A tryptophan in a loop near the N-terminus of glutathione S-transferase was the landmark of this binding site, and the last helix of a 73-residue minibinder lay against it. The structures and effects described here all came from computer prediction, and none was measured.

The target had this sequence: MVEPYKLFYWPSIQGRGEFVRLALEEAGADYVDVARREGGVDLLMAALDVEEYPAFAPPFLKAGELVIGQVANILLYLGEQHGLAPRTDPGRLWVHQLQLTIADLVTEAHDTHHPIASALYYEDQKPEALRRSADFVESRIPKFMAYFARLLSNPEPRDYLTGDKVTYADLSLFQVIEGLRYAFPNAMKKIEQEHPVLASLRDRVAARPNIAAYLASERRIPFNQEGIFRRYPELDQ

The binder started from this one: MTFSEFFKIVEELIENGRIGELEEFLNRDDLSPSQREFLEAFIRLYKKTGNPADQERLAKKFLEFLEQFFQFQ

A model of the two together, with the target as the first chain:
Amino acid sequence: MVEPYKLFYWPSIQGRGEFVRLALEEAGADYVDVARREGGVDLLMAALDVEEYPAFAPPFLKAGELVIGQVANILLYLGEQHGLAPRTDPGRLWVHQLQLTIADLVTEAHDTHHPIASALYYEDQKPEALRRSADFVESRIPKFMAYFARLLSNPEPRDYLTGDKVTYADLSLFQVIEGLRYAFPNAMKKIEQEHPVLASLRDRVAARPNIAAYLASERRIPFNQEGIFRRYPELDQ
Amino acid sequence: MTFSEFFKIVEELIENGRIGELEEFLNRDDLSPSQREFLEAFIRLYKKTGNPADQERLAKKFLEFLEQFFQFQ
């Protein structure tokens, strides 16, 4: 008998945990979003205070007796279990490389509003955030987005990053495009005009039956100002 | 209320032993759903804990939990 996965993450935000939620939903996996259940915050607090293999921070996934932390590591596991990555070593490593590249981008997105310290408030580092986001909008978003657009077009147009089959990296790229549309709508409008394949990838992922059902459900937390992708209009210049 | 404002108030009340005021703090109408839920969970666990040493440890762990939410999303 296969137990449902247990996802341990913050109950009120998409954050880094949303990349895991998208993979679980695409897979049609049986899972419990622990902190979102009645009494679940208590369970999250307890799960962070363990003796063996403690997670540095949420998210982490419990799969039977396995406890797996770090988004990219969790997605590597789910990719194997649910066919969200190629089964060959070169294919698995390539998709994982893409996921690690996405993780770097996610960190850079967070740094636009917390460039000095995660522990400082946005208002305490706003001048630095203005400088950091100017570089993010002018240089970093274009570089990352052009890279992914190239992968969707080379050596020939393709539906997903690795070809005809969706991988966890495609689901994560969908989430990044959605998050950047929320946080930097002006910058992303320009990027998607230059690279229309990005909007096509986003739409293709959104139209997948399990993803479409998830996005329409109350399980999909709306973007807000507590997560990684936040809207500060002054940063989107 | 911003999470930073929330954390400062909660930290001050906990560090000064003013736990009863945390229950009154829940009456505010400017708490986000996460702020309310986290504080409610802590108070519930605190009241359930039977001795002062365990209560002190729980309070310290709660502050670490809030810091992780603020810092590591």
């Amino acid at each position: 008998m296969v137990e449902p996965y247990k996802l341990f993450y913050w109950p009120s935000i998409q954050g880094r945990g949303e990349f895991v939620r998208l993979a679980l939903e695409e897979a049609g996996a049986d899972y419990v979003d622990v902190a979102r259940r009645e009494g679940g915050v208590d369970l999250l607090m307890a799960a962070l205070d363990v003796e063996e293999y403690p997670a540095f921070a949420p998210p982490f996934l419990k799969a039977g007796e396995l406890v797996i932390g770090q988004v990219a590591n969790i997605l590597l596991y789910l990719g194997e279990q649910h066919g969200l990555a190629p089964r060959t070593d070169p294919g698995r490593l390539w998709v994982h490389q893409l996921q690690l590249t996405i993780a770097d981008l996610v960190t850079e997105a967070h740094d636009t509003h917390h460039p000095i310290a995660s522990a400082l408030y946005y208002e305490d580092q706003k001048p630095e955030a203005l400088r950091r986001s100017a570089d993010f909008v002018e240089s970093r978003i274009p570089k990352f987005m052009a890279y992914f657009a190239r992968l969707l077009s080379n050596p020939e147009p393709r539906d997903y990053l690795t070809g005809d089959k969706v991988t966890y990296a495609d689901l994560s790229l969908f989430q990044v495009i959605e998050g950047l549309r929320y946080a930097f709508p002006n910058a992303m409008k320009k990027i998607e005009q230059e690279h229309p394949v990005l909007a096509s990838l986003r739409d293709r992922v959104a139209a997948r039956p399990n993803i479409a059902a998830y996005l329409a459900s109350e399980r999909r937390i709306p973007f807000n100002q507590e997560g990684i992708f936040r809207r500060y209009p002054e940063l989107d210049q | 209320m911003t999470f930073s404002e929330f954390f400062k108030i909660v930290e001050e009340l906990i560090e000064n032993g003013r736990i009863g005021e945390l229950e009154e703090f829940l009456n505010r109408d400017d708490l986000s759903p996460s702020q309310r839920e986290f504080l409610e969970a802590f108070i519930r666990l605190y009241k359930k804990t039977g001795n002062p040493a365990d209560q002190e440890r729980l309070a310290k762990k709660f502050l670490e939990f809030l810091e992780q939410f603020f810092q590591f999303q």

The first trial was L45K, and against the target this form was predicted to perform on a par with the starting design, which remained the reference, meaning the best design so far. The leucine, in the binder's third helix, had rested on the target's D42. Lysine only grazed that aspartate despite its opposite charge, and the binder's F62 lost touch with the target's M45.

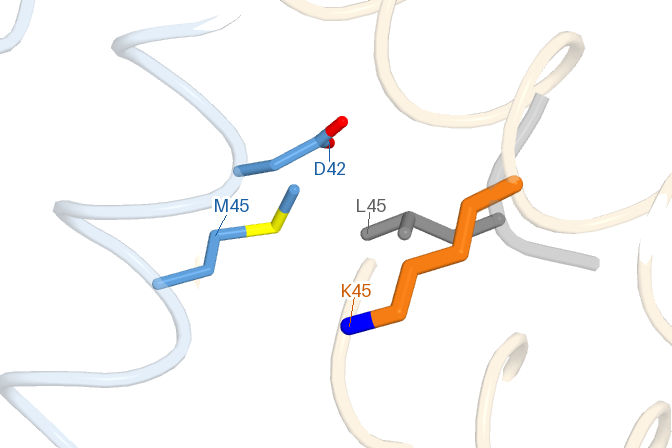
L45K is shown near D42 and M45, with the old side chain gray, the new one orange and the target's residues blue. The close-ups each come from a single predicted structure, whose polar contacts are dashed; a bond that most other predictions lack is treated as absent in the text.

F72I, in the binder's C-terminal tail, had no appreciable effect on predicted binding. Phenylalanine had lain against the target's F56 and A57, whereas isoleucine reached only A57, and its backbone hydrogen bond moved from the target's W10, the landmark tryptophan, to R16. The ring therefore seemed dispensable, though the reference kept it.

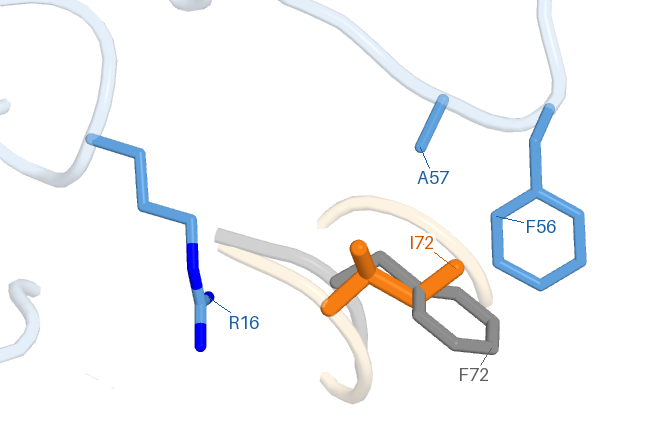
F72I is shown with the target's R16, F56 and A57.

Q68L, in the fourth helix, was expected to come out ahead of the reference if tested. Glutamine had leaned on the target's W10 and hydrogen-bonded to the backbone of F56. Leucine gave up that bond, kept W10 and added the target's L48, A57 and P58, a nonpolar cluster that probably suited a hydrocarbon better than an amide. The binder's Q73 also exchanged a hydrogen bond to the target's E226 backbone for one to H110. Q68L was carried forward.

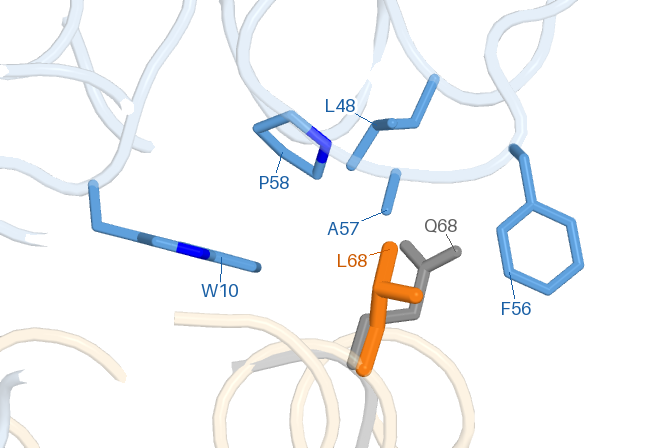
Q68L is shown among the target's W10, L48, F56, A57 and P58.

For the N27K variant, the computed verdict was an equivalent binder, and it was set aside. Neither asparagine nor lysine made lasting contact with the target from this spot in the second helix. Elsewhere, a hydrogen bond to the target's S12 passed from the binder's S34 to its E37.

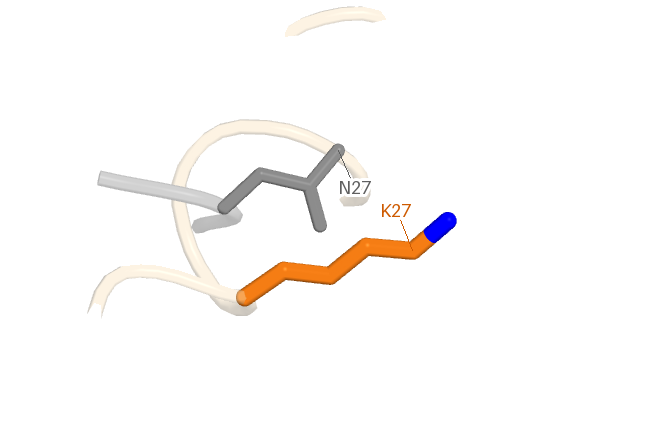
N27K is shown with no target residue close enough to be drawn.

Back in the third helix, L45A kept modelled binding steady and was not retained. Leucine had touched the target's D42 and M45, and alanine held neither. A salt bridge from the binder's R57 to the target's D49 also disappeared. Together with the lysine result, this suggested that position 45 contributed little.

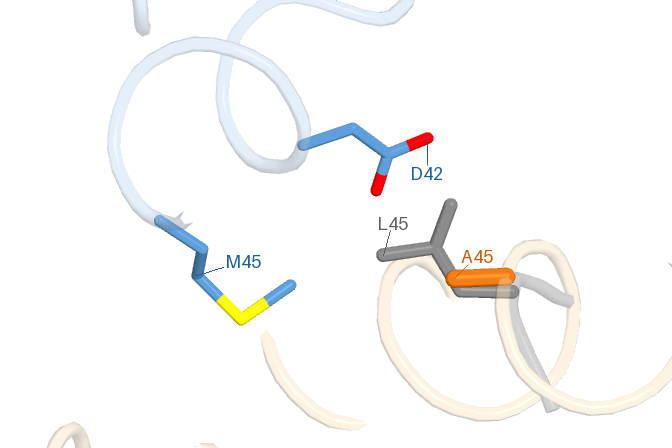
L45A is shown beside the target's D42 and M45.

The F72W form performed about as well as the reference in the prediction, and did not displace it. Tryptophan repeated what phenylalanine had done, with a backbone hydrogen bond to the target's W10 and packing against F56 and A57. The larger ring found no new partner, and the binder's Q73 lost its bond to the target's H110.

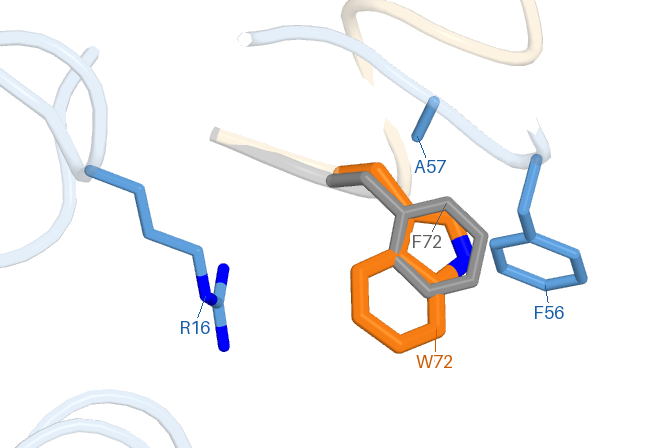
F72W is shown with the target's R16, F56 and A57.

Q71S+F72L+Q73D made no real difference to predicted binding, although it rearranged the tail. Serine 71 stayed against the target's S118 and added a backbone hydrogen bond to H110. Leucine 72 left the target's F56 and A57 for I13, G227 and I228, where the binder's Q73 had been, while aspartate 73 moved over to F56. The last two residues had roughly traded places, so gains may have offset losses. The reference stood.

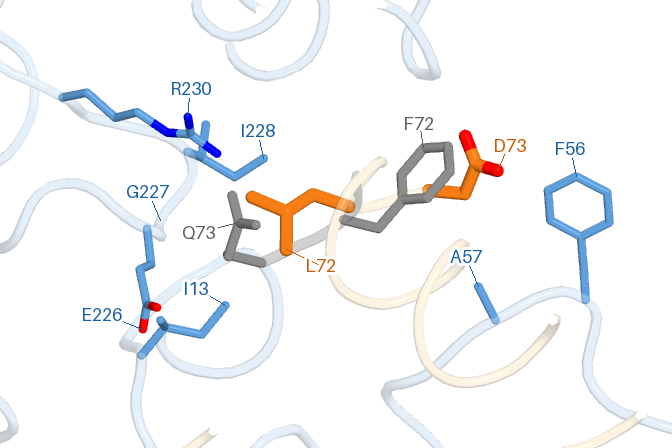
Q73D and F72L are shown near the target's I13, F56, A57, G227 and I228, with the old binder laid onto the new pose.

In a test, S34V+F38L+Q71E was expected to finish level with the reference, so none of these was kept. In the third helix, valine 34 exchanged serine's hydrogen bonds to the target's S12 and E226 for packing against P11, I13 and E226, while leucine 38 preserved phenylalanine's contacts with the target's P11 and V41. Glutamate 71 touched the target's A119 as well as S118. Elsewhere, the binder's R57 and F69 let go of the target's D49 and E226, respectively.

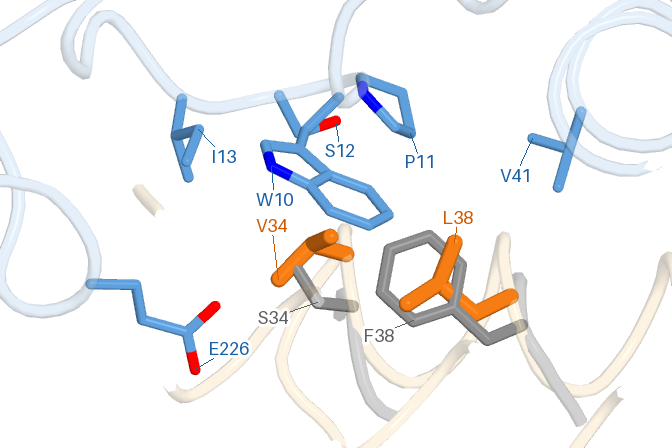
S34V and F38L are shown with the target's P11, S12, I13, V41 and E226.

For Q73P, at the very end of the binder, the computed verdict was an improved binder. Glutamine had hydrogen-bonded to the target's H110 and lain against I13, G227 and I228. Proline nestled against H110, G227 and I228, and its backbone still bonded to the target's R16, though no longer to Y9. Its compact, rigid ring may have fitted this recess and steadied the tail. Q73P joined Q68L in the reference.

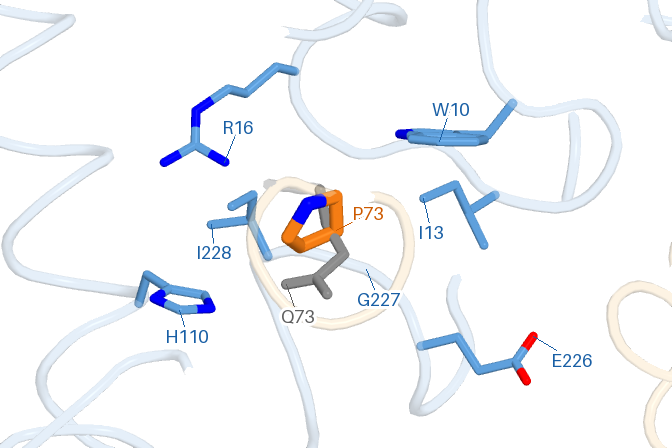
Q73P is shown among the target's I13, R16, H110, G227 and I228.

In the next trial, S4K+F70R+F72H raised predicted binding. In the first helix, lysine 4 kept serine's contact with the target's Y121 and added a salt bridge to D124. In the fourth, phenylalanine 70 had rested on the target's A119, L120 and Y121; arginine still lay against A119 and Y121 but also hydrogen-bonded to the backbones of S118, A119 and L120. A loop's carbonyls are natural partners for arginine's donors. Histidine 72 kept phenylalanine's contacts and added the target's R16. All three replacements were carried forward, and none could be credited alone.

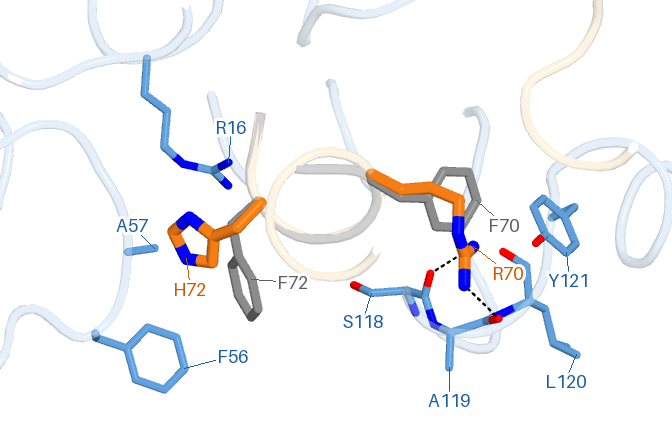
F70R and F72H are shown with the target's R16, F56, A57 and S118 through Y121.

Against the target, the L68G form was predicted to perform worse than this new reference, and it was dropped. Glycine merely brushed the target's W10 and lost L48, A57 and P58 altogether. Emptying that nonpolar cluster was the likely cost, and glycine's flexibility may also have loosened the helix.

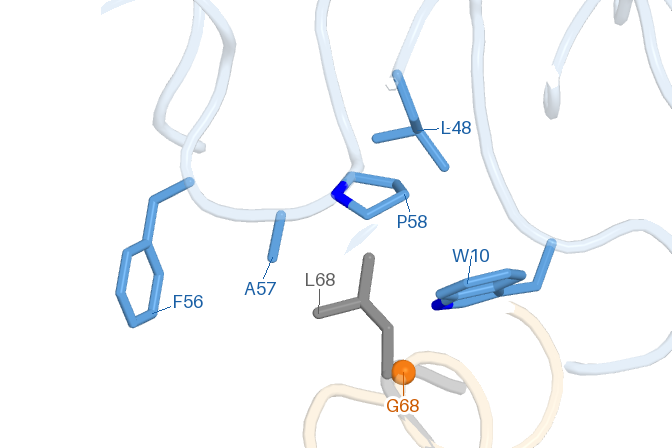
L68G is shown among the target's W10, L48, F56, A57 and P58.

E37L, in the third helix, left computed binding essentially unchanged and was not adopted. Glutamate had touched the target's P11 and hydrogen-bonded to S12, while leucine kept only P11. The hydrogen bond was apparently not essential.

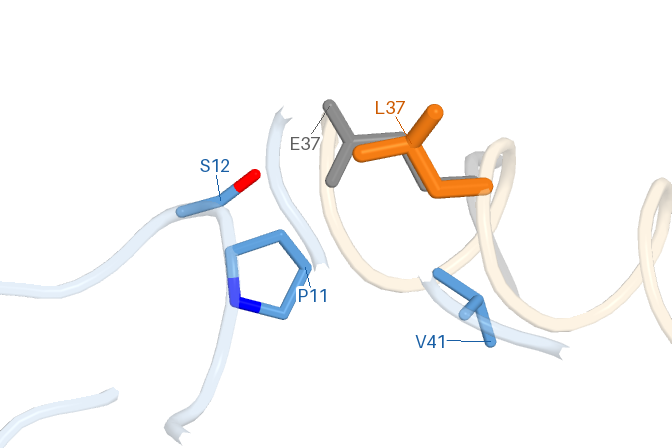
E37L is shown beside the target's P11, S12 and V41.

F7I was expected to come out level with the reference if tested, and it too was left behind. From the first helix, both side chains only skimmed the target's Y121. The binder's F3 gained contact with the target's E226, and its R70 lost the bond to the target's S118 backbone, with no evident net effect.

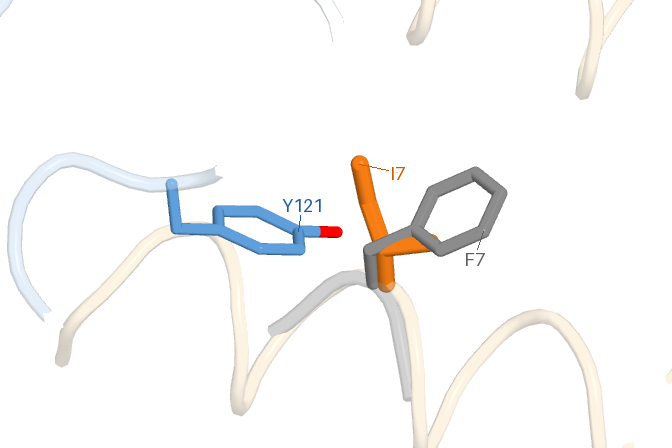
F7I is shown near the target's Y121.

The predicted verdict on E37D was an equivalent binder, so glutamate stayed. The shorter aspartate held the hydrogen bond to the target's S12 but gave up P11, the reverse of what leucine had done. Either contact, it seemed, could be spared.

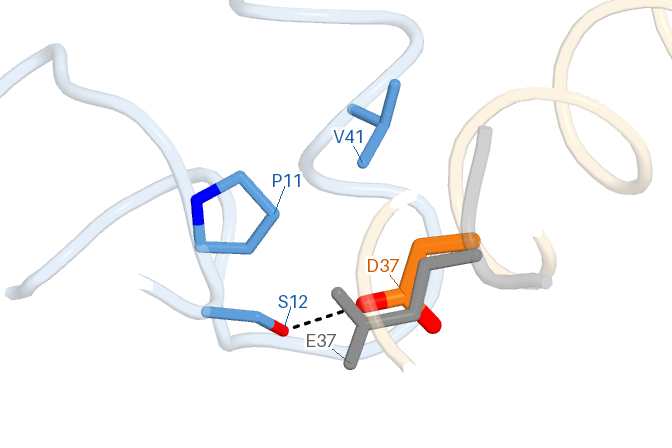
E37D is shown beside the target's P11, S12 and V41.

T2K+F3M+H72K held modelled binding steady, leaving the reference as it was. Near the N-terminus, lysine 2 hardly reached the target's E123, just like threonine, while methionine 3 settled on the target's Y121, which phenylalanine had only grazed. Lysine 72 kept histidine's contacts with the target's W10, F56 and A57 but brought a positive charge close to R16, and the binder's R70 lost its bonds to the target's S118 and L120. The contacts did not show whether these drawbacks were minor or were offset.

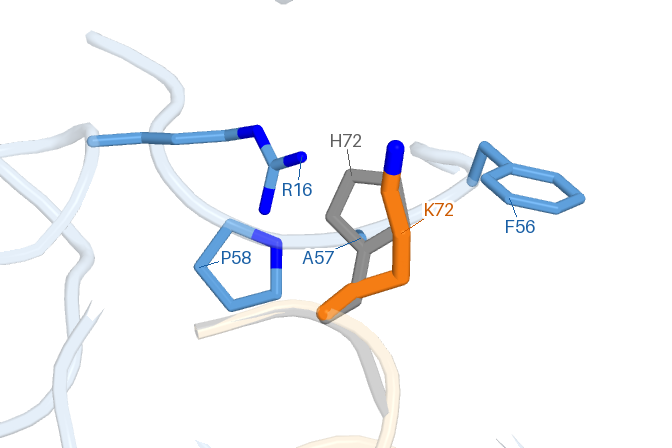
H72K is shown with the target's R16, F56, A57 and P58.

The P73D form performed worse than the reference in the prediction, and proline stayed. Aspartate abandoned the recess formed by the target's H110, G227 and I228, lost the backbone bonding to R16, and touched only F56. Aspartate had been tolerated here in Q71S+F72L+Q73D, but perhaps because it then replaced glutamine and leucine 72 filled the vacated space.

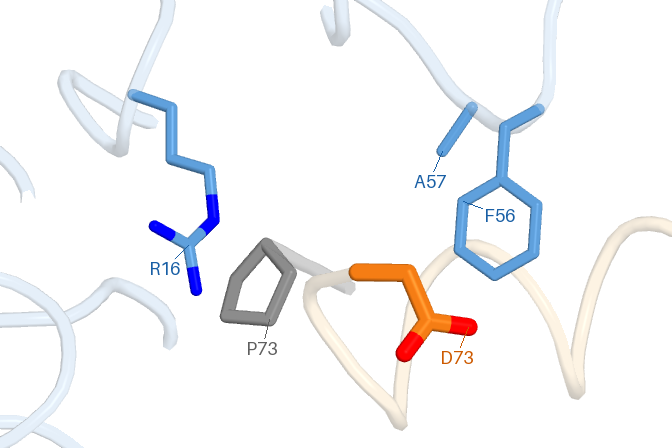
P73D is shown near the target's R16, F56 and A57, with the old binder laid onto the new pose.

L68Y weakened predicted binding and was discarded. Tyrosine touched the target's W10, L48, A57 and P58, as leucine had, and even restored the hydrogen bond to the F56 backbone, so the contacts alone did not explain the loss. Possibly the ring was too bulky, or its hydroxyl too costly to bury.

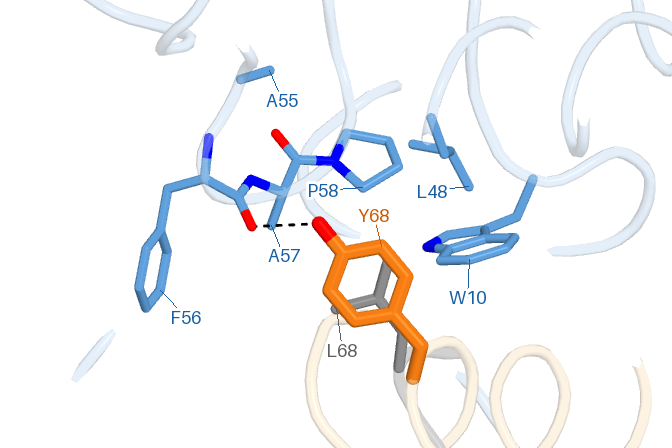
L68Y is shown among the target's W10, L48, F56, A57 and P58.

For predicted binding to the target, H72W was neutral, and histidine stayed. Both rings lay against the target's R16, F56 and A57 while the backbone bonded to W10. The binder's P73 lost its bond to the target's R16 backbone at no apparent cost. Position 72 again seemed largely indifferent to its side chain.

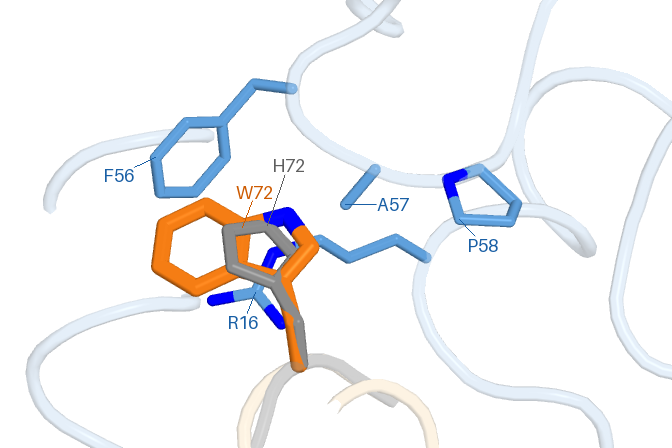
H72W is shown with the target's R16, F56, A57 and P58.

The best design overall carried S4K+Q68L+F70R+F72H+Q73P. It was predicted to bind far better than the starting design, and its interface was modelled with confidence.

This was its sequence: MTFKEFFKIVEELIENGRIGELEEFLNRDDLSPSQREFLEAFIRLYKKTGNPADQERLAKKFLEFLELFRQHP

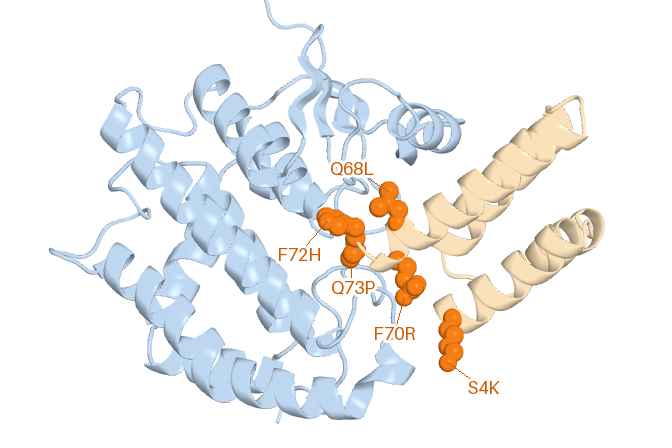
The whole final complex is shown with the target pale blue, the binder pale orange and the side chains that differ from the start as orange spheres.

What, then, did this target want? The predictions favored a binder anchored through its fourth helix and tail, with a medium-sized aliphatic residue, leucine, at position 68 against the target's W10, L48, A57 and P58, and proline at 73 against the target's H110, G227 and I228. The binder's F65 and F69 also lay on W10, though neither was ever varied. As a group, the predictions favored lysine at 4 near the target's D124, arginine at 70 along the backbone of the target's S118 to L120, and histidine at 72. Binder positions 37, 45 and 72 tolerated every replacement tried. The choices to avoid, by these predictions, were glycine, tyrosine or the original glutamine at 68, and aspartate in place of the terminal proline.